# Shaping a nanobody against human TLR5

The target is human Toll-like receptor 5 (TLR5), the innate immune receptor for bacterial flagellin. The site is a patch made mostly of helices and loops, mixing charged and hydrophobic side chains.

Target sequence: YKYDAYLCFSSKDFTWVQNALLKHLDTQYSDQNRFNLCFEERDFVPGENRIANIQDAIWNSRKIVCLVSRHFLRDGWCLEAFSYAQGRCLSDLNSALIMVVVGSLSQYQLMKHQSIRGFVQKQQYLRWPEDLQDVGWFLHKLSQQI

Starting nanobody: EVQLVESGGGLVQPGGSLRLSCAASGFTFSDYAMGWFRQAPGQEREFVALISWSGGSTDYSDSAKGRFTISRDNAKNTVYLQMNSLKPEDTGVYFCAAVEYIYPTSSEYDYWGQGTQVTVSS

The two are predicted to dock like this:
């Protein structure tokens, strides 16, 4: 694989993704970091082939990490990427798609979205912590799953 | 338009108390963690207190712990900082800040207020 993981997230979440995840995980942010990550703002070619860029990122990455926030759930491209990544997971073992819930989303709110409902029902996701003291533990756990 | 408007600052004697308020508008307040920062002249802005979107989790700097209490009222879109046992070292401009999700770097919040002056002097 070209990448250890593709990070799929809404562009509205980019500042959080940069500070919370990329600075601690991505080798281009620090050579002490562990993973060669892919994300749209850096690695996609601007243009009309957004679907092709998403599909290439999913197939060229060992893992797919979907950062499910309320902004993610309002973005049709993010939901399509999640559904496409699920199709790849059915052809590979079920460990390729990692779902991370971010923000004040309840299970009831998540269940309203058919694209993610299977993961939500099985409790097959990580949740970004509400308590700052738990962030280090979360980053370690996410790193183990990548 | 997002706005954070601090109030409640002023001049107080050492050992006194102040309650700061920050009224928020232009975003869904209950989705955001809220923080207080302060800046003395010639110093970098420093963290004081943080409260999670639900109010279920709080964090304090070493200098604030035991003296200051952060709280929020999601029905009024307002975060508070109760400051007791004030010292001259607490003098500075106090800023309210909002971040949608908690992360390790506390200096990169999404929205900032303009600040309110707190002066502790006899």
């Amino acid at each position: 694989y070209k990448y250890d993981a593709y990070l799929c997230f809404s562009s509205k979440d980019f500042t959080w993704v940069q500070n919370a995840l990329l600075k601690h995980l991505d080798t281009q942010y620090s050579d002490q970091n562990r993973f060669n990550l892919c994300f749209e703002e850096r690695d996609f070619v601007p243009g009309e082939n957004r679907i092709a860029n998403i599909q290439d990122a999913i197939w060229n990455s060992r893992k797919i990490v979907c950062l499910v926030s309320r902004h993610f759930l309002r973005d049709g491209w993010c939901l399509e990427a999640f559904s496409y990544a699920q199709g790849r997971c059915l052809s590979d073992l079920n460990s390729a798609l990692i779902m991370v819930v971010v923000g004040s989303l309840s299970q009831y709110q998540l269940m309203k979205h058919q694209s993610i409902r299977g993961f939500v029902q099985k409790q097959q996701y990580l949740r970004w912590p509400e308590d700052l003291q738990d962030v280090g533990w979360f980053l370690h756990k996410l790193s183990q799953q990548i | 338009e997002v706005q954070l408007v601090e109030s409640g600052g002023g001049l107080v004697q050492p050992g006194g108390s102040l309650r700061l308020s920050c009224a928020a508008s232009g975003f869904t307040f209950s989705d955001y963690a809220m923080g207080w920062f302060r800046q003395a002249p010639g110093q970098e802005r420093e963290f004081v207190a943080l409260i999670s979107w639900s109010g279920g989790s709080t964090d304090y700097s070493d200098s604030a712990k035991g003296r200051f209490t952060i709280s929020r009222d999601n029905a009024k879109n307002t975060v508070y900082l109760q400051m007791n046992s004030l010292k001259p070292e607490d003098t500075g401009v106090y800023f309210c800040a909002a971040v949608e999700y908690i992360y390790p770097t506390s200096s990169e919040y999404d929205y900032w207020g303009q600040g309110t002056q707190v002066t502790v002097s006899s």

All structures and binding effects here are computed, and none is measured. Numbering runs sequentially along each chain rather than by an antibody scheme.

At the outset, the binder's CDR1 loop pairs Asp31 with target Arg70, CDR2 gathers around target Glu130, and CDR3 reaches from target Asp13 and Trp16 to Leu132. Each trial modifies the current lead, initially this starting design.

## CDR3 and the target's helices

Swapping glycine 56 to glutamate, glutamate 100 to threonine, proline 104 to glycine and glutamate 108 to threonine would impair predicted recognition. True?

True, modelled recognition is impaired. In CDR2, Glu56 puts a negative charge beside target Glu130. In CDR3, position 100 escapes a like charge, target Asp13, but loses its salt bridge to Arg70 and hydrogen bond to His71. Gly104 gives up packing against target His24 and Val135, while Thr108 keeps a hydrogen bond to target Asn19. No single swap can be blamed.

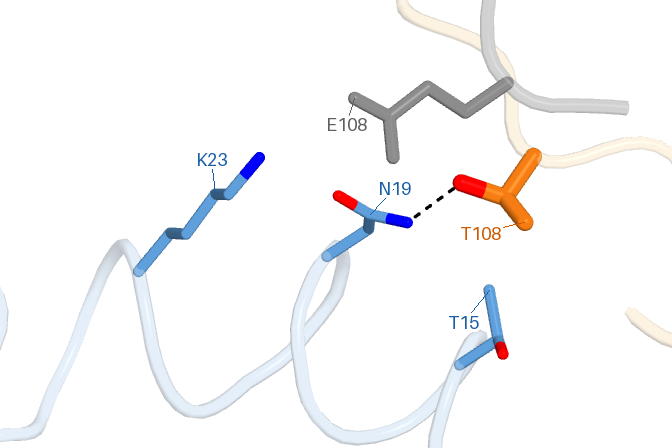
Glutamate 108 to threonine, with the old side chain gray, the new one orange, and target Thr15, Asn19 and Lys23 blue. These views use one predicted model apiece and draw its polar contacts as dashes; the description keeps to bonds found in a majority of the models.

Would you expect isoleucine 102 to arginine, proline 104 to aspartate, threonine 105 to serine, serine 107 to glycine and glutamate 108 to threonine to loosen the binder's hold?

No, the predicted hold tightens, and all five CDR3 swaps enter the current lead. Arg102, like isoleucine, lies against target Leu132 and makes a backbone hydrogen bond to Trp128. Asp104, Ser105 and Thr108 only graze the target, and Gly107 makes no lasting contact. Binder Ser54 gains a backbone hydrogen bond to target Glu130, but it did so in the previous trial too, so the contacts leave the gain unexplained.

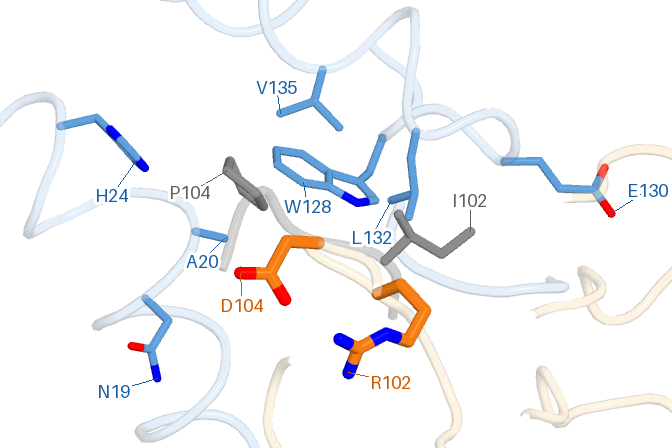
Isoleucine 102 to arginine and proline 104 to aspartate, with target His24, Trp128, Leu132 and Val135.

Up, down, or flat: predicted binding after glutamate 100 to serine and arginine 102 to isoleucine?

Down. Ile102 keeps arginine's contacts, whereas Ser100 loses the hydrogen bond to target His71. Serine is probably too short to reach, although the trial does not separate the swaps.

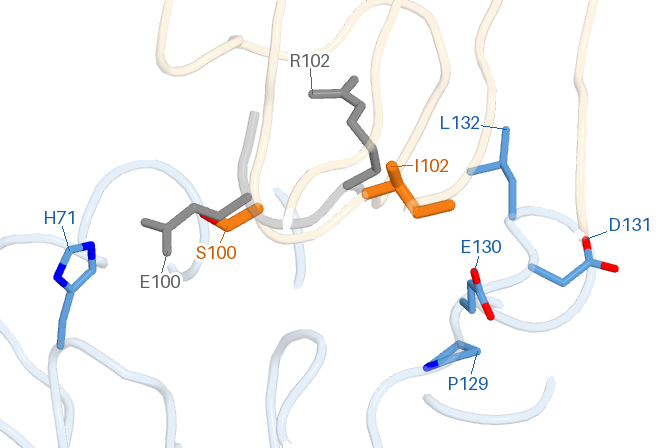
Arginine 102 to isoleucine and glutamate 100 to serine, with target His71, Glu130 and Leu132.

Is binding gained or reduced with arginine 102 to isoleucine and aspartate 104 to glycine?

Greatly reduced, by prediction. The binder cannot be placed reliably, so there are no new contacts to interpret. Asp104 only brushes target Leu132 in the current lead, which suggests that glycine may harm the loop by making it too flexible.

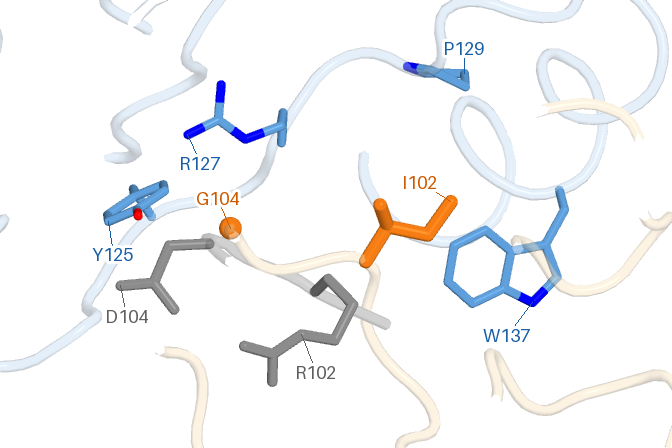
Arginine 102 to isoleucine and aspartate 104 to glycine, with the old binder overlaid on the new pose near target Tyr125, Arg127 and Trp137.

## CDR2 and the loops bearing target Ser104 and Glu130

Is the variant with tryptophan 53 to tyrosine and arginine 102 to isoleucine a stronger binder than the current lead?

Yes, it is predicted to be stronger, and both swaps carry forward. The smaller Tyr53 ring leaves target Gly103 but still rests against Ser104 and Glu130. Position 102 keeps its contacts, and binder Glu100 regains its salt bridge to target Arg70. Neither swap earns sole credit, but Ile102 is evidently acceptable, pointing to Ser100 and Gly104 as the likelier causes of the preceding losses.

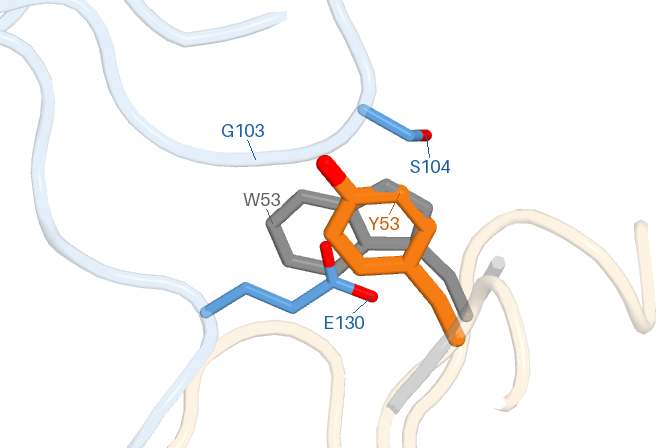
Tryptophan 53 to tyrosine, with target Gly103, Ser104 and Glu130.

Should serine 30 to aspartate and tyrosine 53 to tryptophan go into an affinity-maturation round?

They are optional: computed binding seems about the same, and the current lead stays. Position 30 in CDR1 only skims target Ser104 before and after, and either ring at 53 meets target Ser104 and Glu130.

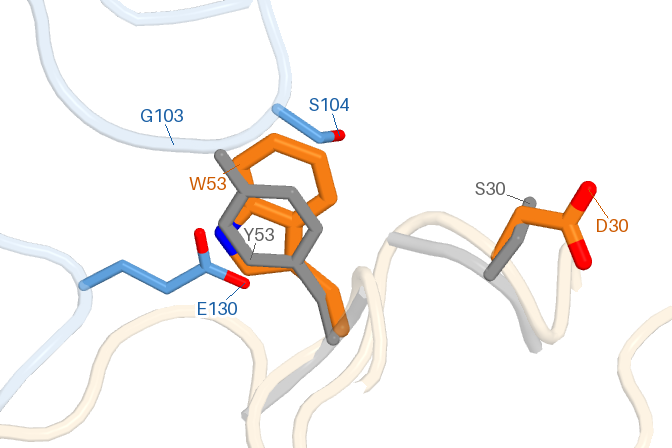
Tyrosine 53 to tryptophan and serine 30 to aspartate, with target Gly103, Ser104 and Glu130.

Swapping tyrosine 53 to tryptophan and tyrosine 109 to phenylalanine would impair predicted recognition. True?

True, it suffers in the model. Trp53 retains tyrosine's partners, and position 109 in CDR3 has no stable target contact with or without its hydroxyl. The contacts do not account for the decline.

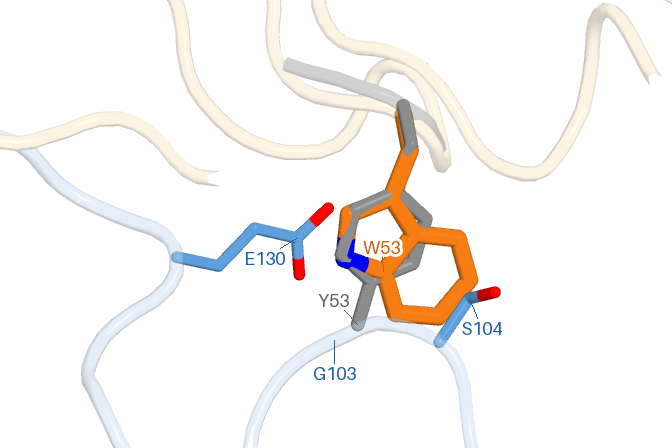
Tyrosine 53 to tryptophan, with target Gly103, Ser104 and Glu130.

Would you expect tyrosine 53 to tryptophan and valine 99 to proline to loosen the binder's hold?

Yes, the predicted hold loosens sharply, and no trustworthy pose emerges. Val99 sits near the base of CDR3 without engaging the target. Since other designs accommodate Trp53, proline is the likelier cause: it restricts the backbone and removes an amide hydrogen, which could distort the loop.

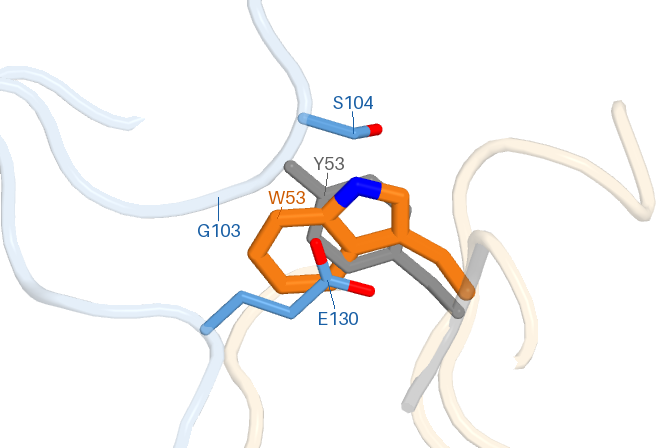
Tyrosine 53 to tryptophan, shown with target Gly103, Ser104 and Glu130.

## Around target Leu132

Up, down, or flat: predicted binding after isoleucine 102 to methionine?

Flat, so isoleucine stays. Methionine likewise offers a hydrophobic surface to target Leu132 and preserves the backbone hydrogen bond to Trp128. Binder Glu100 loses its salt bridge to target Arg70, suggesting that this pairing is dispensable.

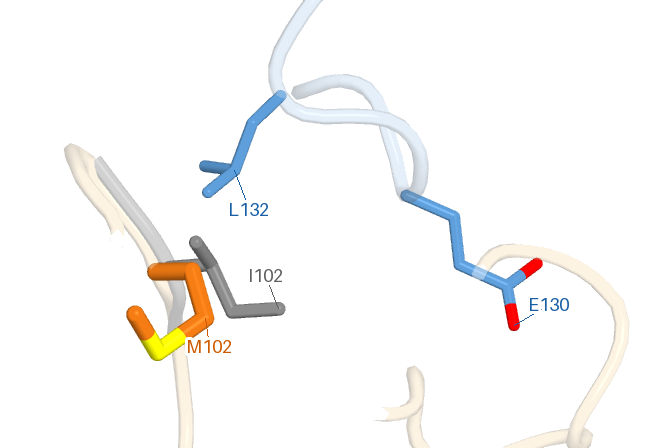
Isoleucine 102 to methionine, with target Glu130 and Leu132.

Is binding gained or reduced with leucine 50 to phenylalanine?

Gained, in the prediction, and Phe50 joins the current lead. Both side chains meet target Leu132 from CDR2, but the broader ring may fill the space better. Elsewhere, binder Tyr101 gains packing against target Asp13, and binder Tyr103 now leans on and hydrogen-bonds to target His24. This lone swap earns the credit, perhaps partly by reseating CDR3.

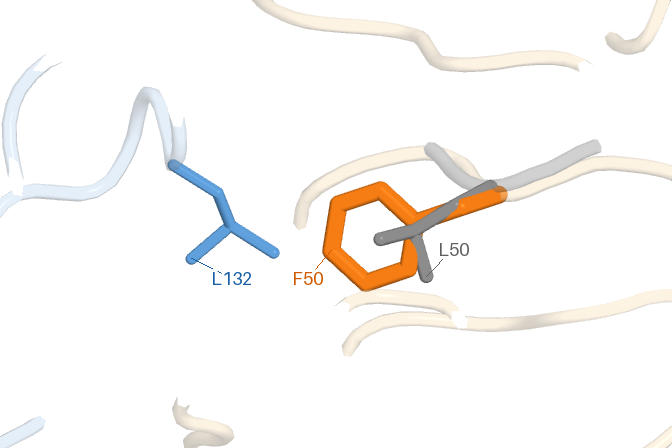
Leucine 50 to phenylalanine, with target Leu132.

Is the variant with serine 54 to arginine, serine 105 to tryptophan and threonine 108 to arginine a stronger binder than the current lead?

No, it is predicted to be far weaker, and its placement is uncertain. In the current lead, Ser54 hydrogen-bonds to target Glu130, Ser105 grazes target Leu132, and Thr108 rests on target Thr15. Much bulkier side chains may not fit at one or more of these spots.

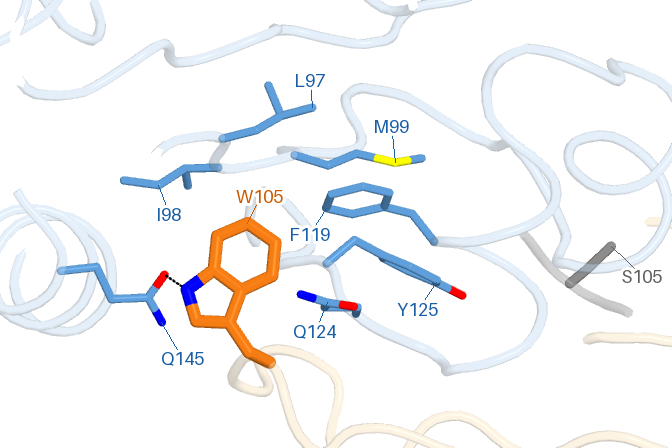
Serine 105 to tryptophan, with the old binder overlaid on the new pose near target Met99, Phe119 and Tyr125.

## CDR2 and its neighboring loops

Should alanine 33 to threonine, phenylalanine 50 to leucine and tyrosine 53 to tryptophan go into an affinity-maturation round?

No, they seem to undermine modelled binding. Position 33 in CDR1 still makes no lasting contact, and Trp53 adds one with target Gly103. Leu50, however, hardly reaches target Leu132, and binder Tyr103 trades target His24 and Trp128 for Trp16. This fits the idea that Phe50 helps position CDR3.

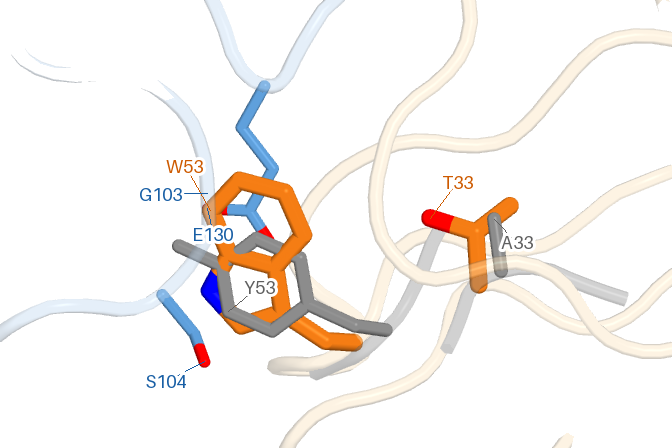
Tyrosine 53 to tryptophan and alanine 33 to threonine, with target Gly103, Ser104 and Glu130.

Swapping phenylalanine 50 to leucine, tyrosine 53 to tryptophan and alanine 98 to arginine would impair predicted recognition. True?

True, and severely. Leu50 parts from target Leu132, binder Ser54 loses its backbone hydrogen bond to target Glu130, and binder Tyr103 loses its bond to target His24. Binder Glu100 also nears the like-charged target Asp13. Position 98 holds no target contact either way, so arginine may act by crowding the base of CDR3.

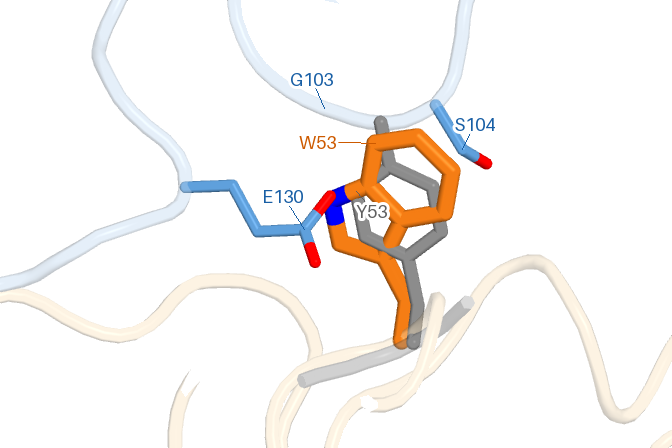
Tyrosine 53 to tryptophan, beside target Gly103, Ser104 and Glu130.

Would you expect phenylalanine 50 to leucine, tyrosine 53 to tryptophan and glutamate 100 to glutamine to loosen the binder's hold?

Yes, the computed hold loosens greatly. Leu50 only brushes target Leu132, and binder Tyr103 again leaves target His24 and Trp128. Gln100 loses the hydrogen bond to target His71 despite matching glutamate's length, which hints that the carboxylate itself matters, though the swap is not isolated.

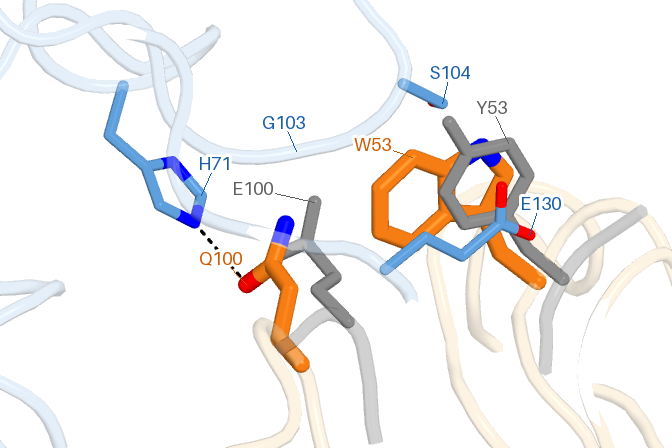
Tyrosine 53 to tryptophan and glutamate 100 to glutamine, with target His71, Ser104 and Glu130.

## The whole interface

The best design comes from the leucine 50 to phenylalanine trial. It carries Phe50, Tyr53, Asp104, Ser105, Gly107 and Thr108, has a confidently modelled interface, and is predicted to bind far better than the start.

Final sequence: EVQLVESGGGLVQPGGSLRLSCAASGFTFSDYAMGWFRQAPGQEREFVAFISYSGGSTDYSDSAKGRFTISRDNAKNTVYLQMNSLKPEDTGVYFCAAVEYIYDSSGTYDYWGQGTQVTVSS

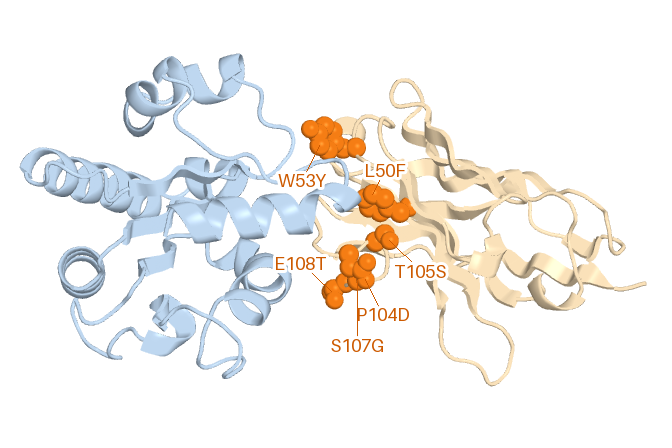
The final complex, with the target pale blue, the binder pale orange and the side chains that differ from the start as orange spheres.

In CDR2, the predictions favor phenylalanine at 50 against target Leu132, small hydroxyl-bearing serines at 52 and 54 for target Glu130 and, less certainly, tyrosine at 53. In CDR1, the never-varied Asp31 supplies a salt bridge to target Arg70.

In CDR3, they favor glutamate at 100 for target His71. The unchanged Tyr101 and Tyr103 provide broad aromatic packing and hydrogen bonds to target Asp13 and His24, respectively. Position 102 is permissive, since isoleucine, methionine and arginine all reach target Leu132 and keep the backbone bond to Trp128.

The predictions disfavor designs that replace binder Glu100, put an acid at 56, place arginine at 98, proline at 99 or glycine at 104, or add bulk at 54, 105 and 108 together. Each of these cautions is inferred from combined swaps.